The target was a DUF1273 domain-containing protein from Oscillospiraceae. Its site spanned helices and loops, mixing hydrophobic and aromatic side chains with lysines and arginines.

Target sequence: MYKFFLDITIKTGYNMLTTISKGREIMKCGFIGHRDSVGIEREIYVCISELMKKGVNEFYSGGMGNFDKMCERTVKKLNGKIIFVPYNTKQVKLIDKLWYDDIVYPFSNKEYSKYDIPNRNKWLVDNSDVLICHVYKNGGAKNTLIYAEKKNKKIFYI

Starting minibinder, 90 residues: NNMSPMEQLHDIVHGHAPEGDLEELIKEYFKLRKDNPELDELEDLIEELEELIDELVEADEDEDYDAFDKVMNKILDVAIKIGEEYKKSQ

Co-folded model of the target and the binder:
């Protein structure tokens, strides 16, 4: 009765939270941004807070660079779940595992190659329902954003 | 910032090196060393790391992509060892 009523309400745009509970995968949000990003904590907070109000409570992070770290801190402040996505199995040895709520391994390789980080970034885009980006110059983040745009992903530009 | 010095080291190397910004890598590395003088206690590992950074620059100048990847992997291994020793000192 309660779930059925709330499902009807969601079709009218009244309450979106109850459709997440059954028969759906949990929505994921990924981060795309430069390692040297600074000074946008408020924009990140507003964006993540709004996503969490809409039922997006799990966030993929590559754990590299200041944009990822600002997003992780914000998710933790808002009691969301951060999921680490390593580019190979060795990267896990460099992080504080207790900071993350889960780890998802897209690949099993141990030895570094130049393809590892780009391939992890593509996996992160492919497995995110929405993305937050802060991209203002060329580099890995720009390449990842171009990939996400070609895949017609839902992207919040901040 | 919640990054440990070794997370910062990894971020500096693996953020700059693939983009060819090795001058910026070197500048940021030495700033990290200046800001974290306790790393000086890990003399042998720091010496090994700095030798590997020199090898990375040489591989880049030679456009030797296989050597570049091998050196990057060795830097990752050394960064892990430094991180393990750093945690023991906490």
């Amino acid at each position: 009765m309660y779930k059925f009523f709330l499902d009807i309400t969601i079709k009218t745009g009244y309450n979106m939270l109850t459709t997440i509970s059954k028969g759906r995968e949990i929505m994921k949000c990924g981060f795309i941004g430069h390692r040297d990003s600074v000074g946008i904590e408020r924009e990140i907070y507003v964006c993540i807070s709004e996503l969490m109000k809409k039922g997006v409570n799990e966030f993929y992070s590559g754990g590299m660079g200041n944009f990822d770290k600002m997003c992780e801190r914000t998710v933790k402040k808002l009691n969301g779940k951060i999921i680490f996505v390593p580019y190979n199995t060795k990267q896990v040895k460099l992080i504080d595992k207790l900071w993350y709520d889960d780890i998802v391994y897209p690949f099993s390789n141990k030895e570094y190659s130049k393809y590892d980080i780009p391939n992890r970034n593509k996996w992160l885009v492919d497995n995110s329902d929405v993305l937050i980006c802060h991209v203002y110059k060329n580099g890995g983040a720009k390449n990842t954003l171009i990939y996400a745009e070609k895949k017609n992903k839902k992207i919040f530009y901040i | 910032n919640n990054m440990s010095p070794m997370e910062q080291l990894h971020d500096i190397v693996h953020g700059h090196a693939p983009e060819g910004d090795l001058e910026e890598l070197i500048k940021e590395y030495f700033k990290l060393r200046k800001d974290n003088p306790e790393l000086d206690e890990l003399e042998d590992l720091i010496e090994e790391l700095e030798e590997l950074i020199d090898e990375l620059v040489e591989a880049d100048e030679d456009e030797d992509y296989d050597a570049f990847d091998k050196v990057m992997n060795k830097i990752l291994d050394v960064a892990i060892k430094i991180g393990e020793e750093y945690k023991k000192s906490q």

Binder helix 1 lay against target R35, M64 and Y87, helix 2 also reached R35, and helix 5 met target K90, K93, L94 and the loop from E111 to K114. All structures and outcomes described here came from computation, and none was measured experimentally. Each variant was made from, and compared with, the best design so far, called the incumbent.

## Variant 1: H16->N

H16->N, in helix 1, was predicted to weaken binding greatly. The histidine had hydrogen-bonded to target R35. The shorter asparagine may have been unable to reach it, but no reliable complex was obtained to show this.

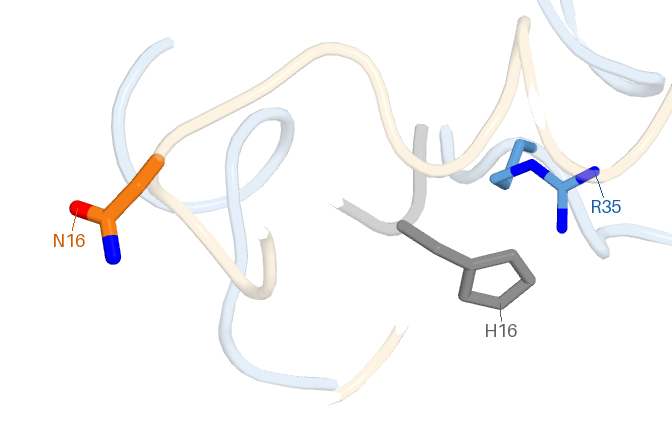
H16->N is shown near target R35 with the variant overlaid on the earlier design's pose (old side chain gray, new one orange, target residues blue). Dashes in these pictures mark polar contacts in a single prediction; some don't hold up in repeat predictions, and the text doesn't count them.

## Variant 2: E28->A

E28->A, in helix 2, underperformed in silico. Alanine gave up the glutamate's salt bridge to target R35, and binder D11 lost its own bridge to R35 while gaining contact with target M64. Poorer charge pairing around the arginine was a likely cause.

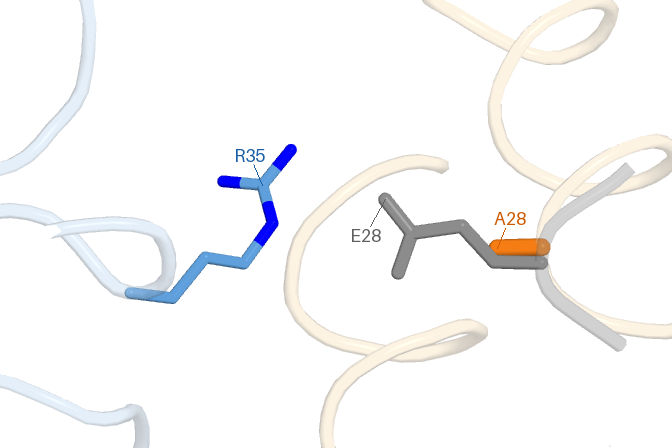
E28->A is shown with target R35.

## Variant 3: H14->V and P18->D

Together, H14->V and P18->D in helix 1 were predicted to strengthen binding, and both entered the incumbent. H14 had rested against target Y112, whereas valine met M64 and I117, suitably nonpolar partners. Position 18 stayed peripheral, grazing target G140 instead of Y112. Binder H16 gained packing against target R35, and binder E7 traded its salt bridge to target K69 for contacts with I95 and the D96 backbone. Neither mutation could be credited separately.

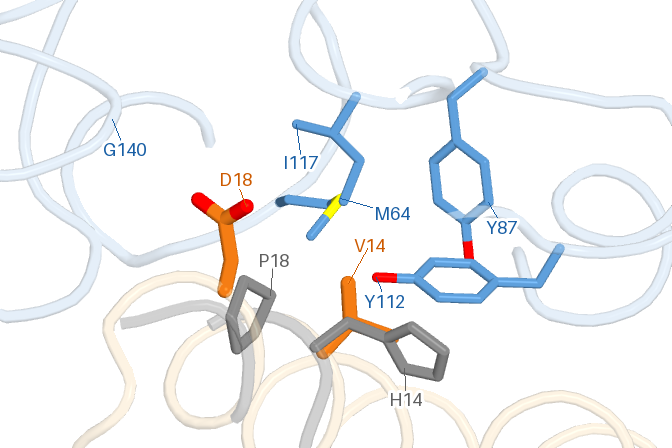
H14->V and P18->D are shown with target M64, Y87, Y112, I117 and G140.

## Variant 4: D77->P

Predicted binding was weaker with D77->P in helix 5. The salt bridge to target K90 dwindled to a marginal contact, and binder N73 and L76 also lost hold of that lysine, although helix 1 gained some packing. Proline lacks the complementary charge and may also have distorted the helix.

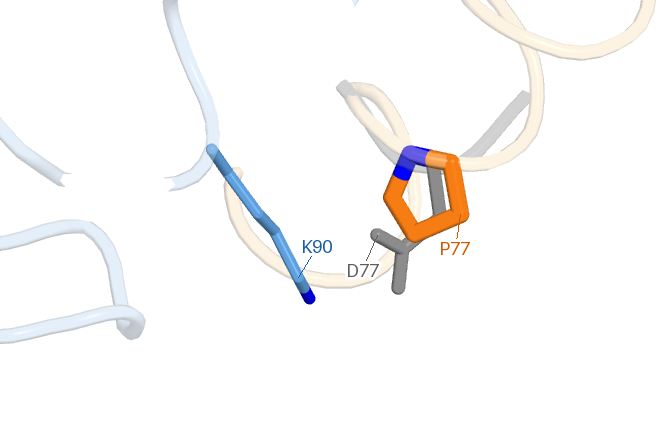
D77->P is shown with target K90.

## Variant 5: L76->T

The helix 5 variant L76->T was predicted to bind more weakly. Leucine had touched target K90, L94 and Y112, but threonine reached only K90, and several helix 1 contacts shifted. The smaller, more polar side chain probably underfilled this space.

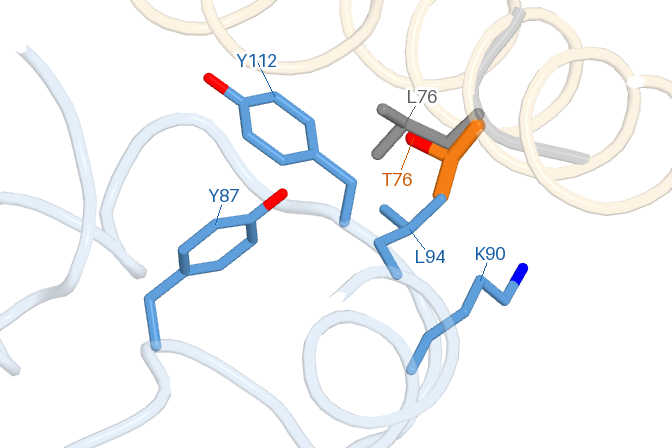
L76->T is shown with target Y87, K90, L94 and Y112.

## Variant 6: M72->Q

M72->Q, also in helix 5, underperformed severely in silico. Methionine had lain against target Y112, and the variant could not be placed on the target with confidence. Because glutamine is similar in length but polar, the result suggested a need for nonpolar contact with the ring.

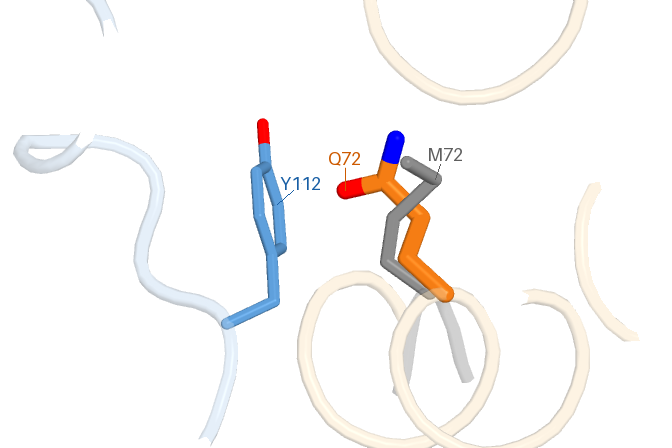
M72->Q is shown with target Y112.

## Variant 7: E7->N

E7->N, in helix 1, left predicted binding essentially unchanged and was not retained. Asparagine kept the contact with target I95 but not the hydrogen bond to the D96 backbone, and binder V14 parted from target I117. Neither lost contact appeared essential.

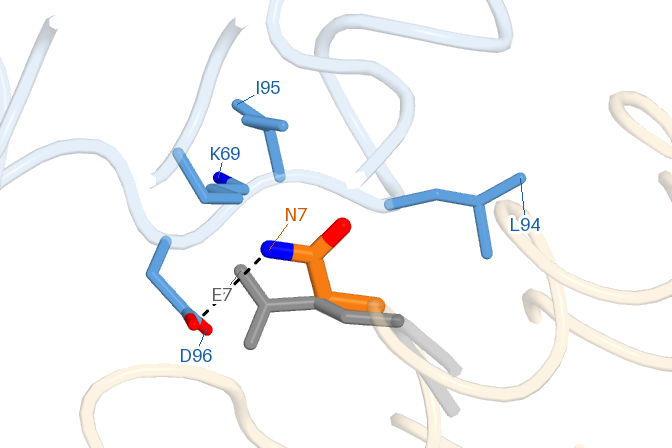
E7->N is shown with target K69, L94, I95 and D96.

## Variant 8: D77->W

With D77->W, predicted binding was far weaker. The mutation removed the acid paired with target K90, and no dependable binding mode emerged. As with proline, loss of charge was a plausible cause, perhaps compounded here by the bulk of the indole ring.

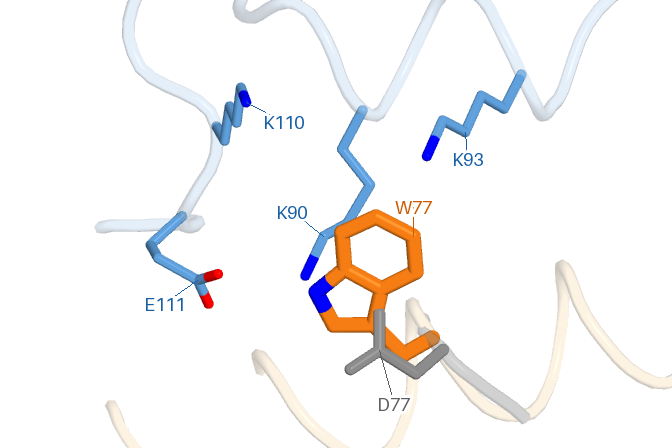
D77->W is overlaid on the earlier design's pose, with target K90, K93, K110 and E111.

## Variant 9: D11->N and V14->L

The helix 1 pair D11->N and V14->L was predicted to weaken binding. D11 had made a salt bridge and a backbone hydrogen bond with target R35, and had bonded to the G65 backbone; asparagine merely rested against M64. Leucine kept valine's contacts with target M64 and I117 and added Y87 and Y112. The lost polar network may have outweighed that extra packing, though the mutations were not tested apart.

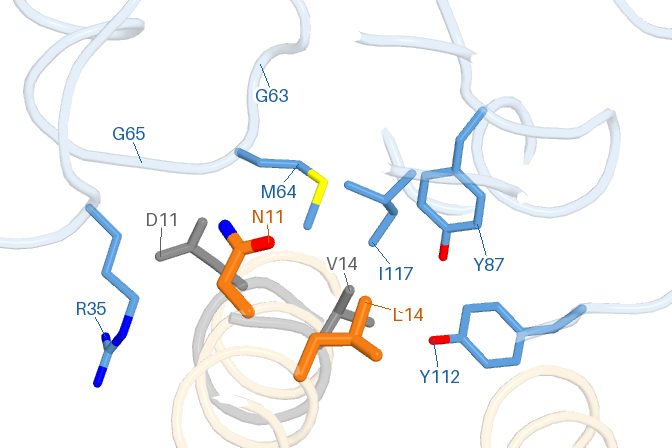
D11->N and V14->L are shown with target R35, G63, M64, G65, Y87, Y112 and I117.

## Variant 10: N73->S

N73->S, in helix 5, outperformed the incumbent in silico and was carried forward. Serine preserved the hydrogen bond to the target Y112 backbone and bonded to E111 in place of K90. Asparagine's packing against E111 and Y112 disappeared, while binder D69 gained contact with Y112. The compact hydroxyl side chain may have fitted this loop better.

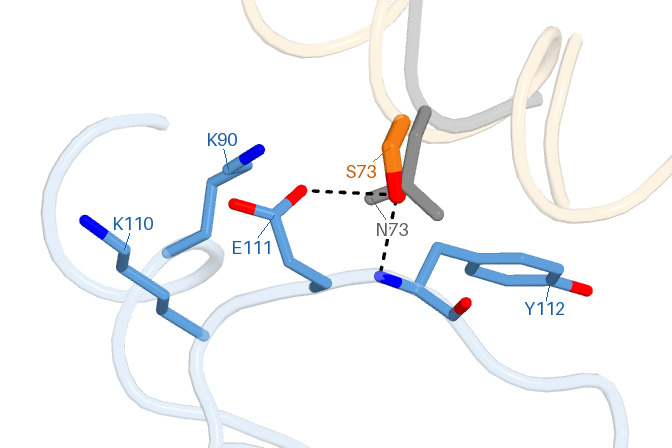
N73->S is shown with target K90, K110, E111 and Y112.

## Variant 11: H16->N

Repeated on the updated incumbent, H16->N was again predicted to weaken binding greatly. Histidine had still been hydrogen-bonded to target R35, and its replacement left no trustworthy complex. The intervening mutations had apparently not relieved the dependence on this residue.

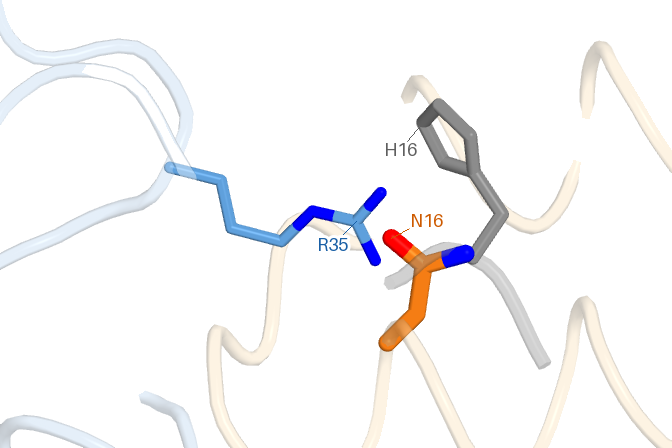
H16->N is shown with target R35.

## Variant 12: D69->N

D69->N, in helix 5, gave weaker predicted binding. Aspartate had touched target Y112 and S113 and hydrogen-bonded to the K114 backbone, whereas asparagine only skimmed all three. A neutral amide generally accepts hydrogen bonds less strongly than a carboxylate, which may have loosened the hold on the loop in this design.

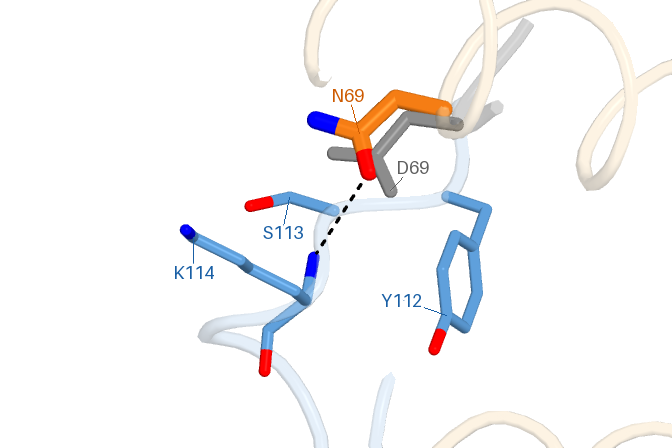
D69->N is shown with target Y112, S113 and K114.

## Variant 13: L76->Y

The L76->Y variant was predicted to bind far more weakly. Leucine had fitted among target K90, L94 and Y112, but with tyrosine the binder's placement was uncertain. Taken with the threonine result, this suggested a space suited to a medium-sized aliphatic residue.

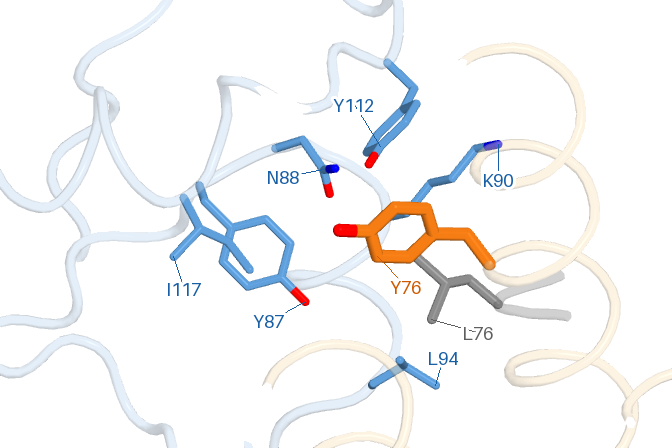
L76->Y is shown with target Y87, N88, K90, L94, Y112 and I117.

## Variant 14: H10->W

H10->W, in helix 1, underperformed in silico. Tryptophan retained the hydrogen bond to target Y87 and the contacts with M64 and L94, but packed against Y112 instead of Y87 and Q91. Binder M6, V14 and D69 each lost packing, so the larger ring may have displaced other parts of the interface, despite gains at binder E7 and D11.

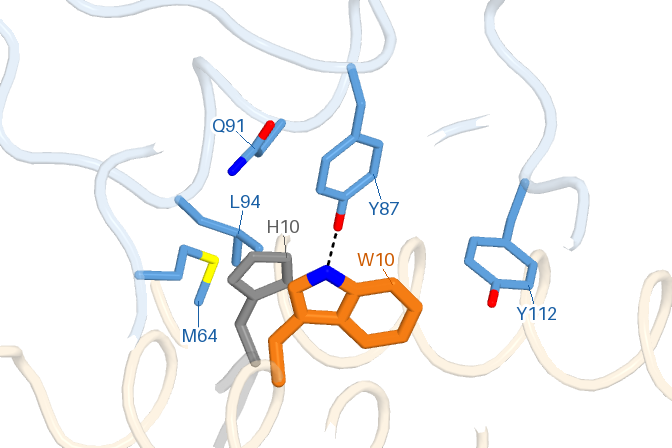
H10->W is shown with target M64, Y87, Q91, L94 and Y112.

## Variant 15: E7->D

E7->D was predicted to weaken binding. Aspartate lost the hydrogen bond to the target D96 backbone and only brushed K69, L94 and I95, while binder L76 parted from target L94. Asparagine is equally short and had lost the same bond without penalty, so poorer packing or a misplaced charge seemed more likely causes than length alone.

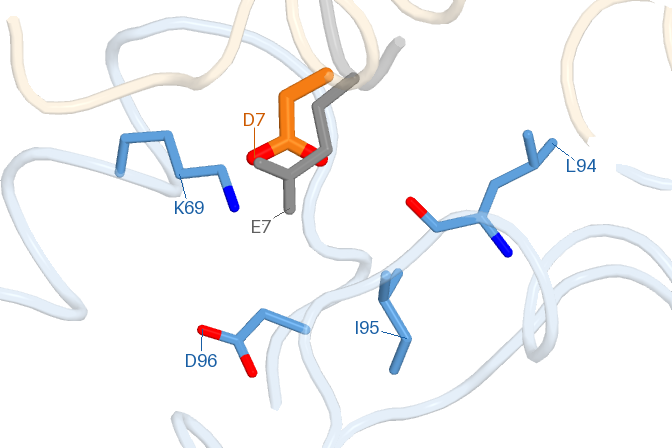
E7->D is shown with target K69, L94, I95 and D96.

## Variant 16: A79->L

The helix 5 variant A79->L was predicted to bind more tightly and became the incumbent. Both side chains made only glancing contact with target L94. Elsewhere, binder D11 gained a backbone hydrogen bond to target R35, and binder D18 replaced V14 against target I117. Binder M6 lost contact with target L94, and binder E28 its salt bridge to R35. These shifts did not clearly explain the improvement.

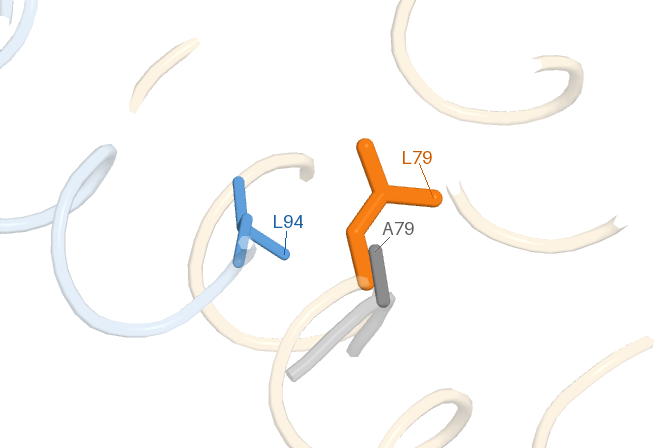
A79->L is shown with target L94.

## Variant 17: D69->N

On the incumbent carrying L79, D69->N made no appreciable difference to predicted binding and was not retained. Asparagine lost the contact with target S113 but this time kept both the Y112 contact and the K114 backbone hydrogen bond. Holding the loop therefore seemed to matter more than the charge itself.

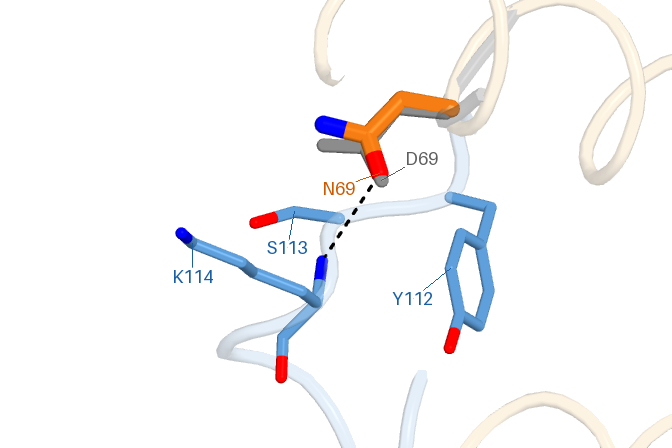
D69->N is shown with target Y112, S113 and K114.

## Final design and target preferences

The best design was variant 16, which combined H14->V, P18->D, N73->S and A79->L. It was predicted to bind far more tightly than the starting design, with a confidently modelled interface.

Final sequence: NNMSPMEQLHDIVVGHADEGDLEELIKEYFKLRKDNPELDELEDLIEELEELIDELVEADEDEDYDAFDKVMSKILDVLIKIGEEYKKSQ

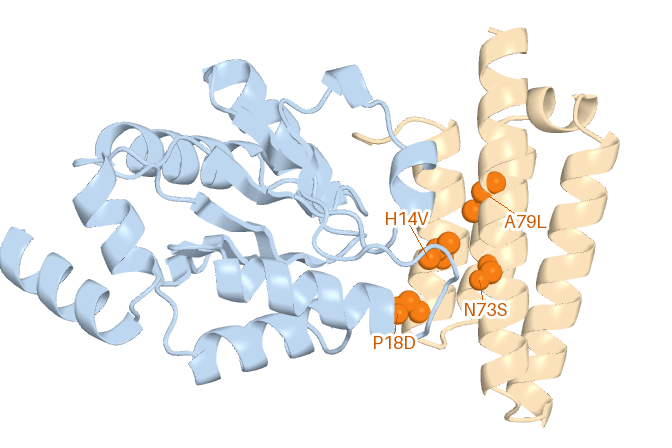
The whole final complex is shown with the target pale blue, the binder pale orange and side chains that differ from the start as orange spheres.

The predictions favored an interface carried by helices 1 and 5, with acids facing the target's basic residues: binder D11 against R35, and binder D77 against K90. Target R35 also engaged binder H16 and, in the final design, E19; its bridge to binder E28 was absent by then, although alanine at that position had earlier been unfavorable. Binder E7 ended paired with target K69, at a position that had tolerated asparagine but not aspartate.

Packing positions favored moderate size: binder H10 against target M64, Y87, Q91 and L94, nonpolar M72 against target Y112, and L76 between target K90 and Y112. Along the target's E111 to K114 loop, the predictions favored small side chains that bonded to the backbone, namely serine at binder position 73 and, more dependably than asparagine, aspartate at 69. Binder V14 with D18 was favored as a pair, and L79 without a clear structural reason.

The predictions argued against replacing binder H16 with asparagine, putting proline or tryptophan at 77, making 72 or 76 polar, or introducing larger rings at 10 or 76. Neutralizing D11 also appeared risky, though it was tested only alongside another mutation.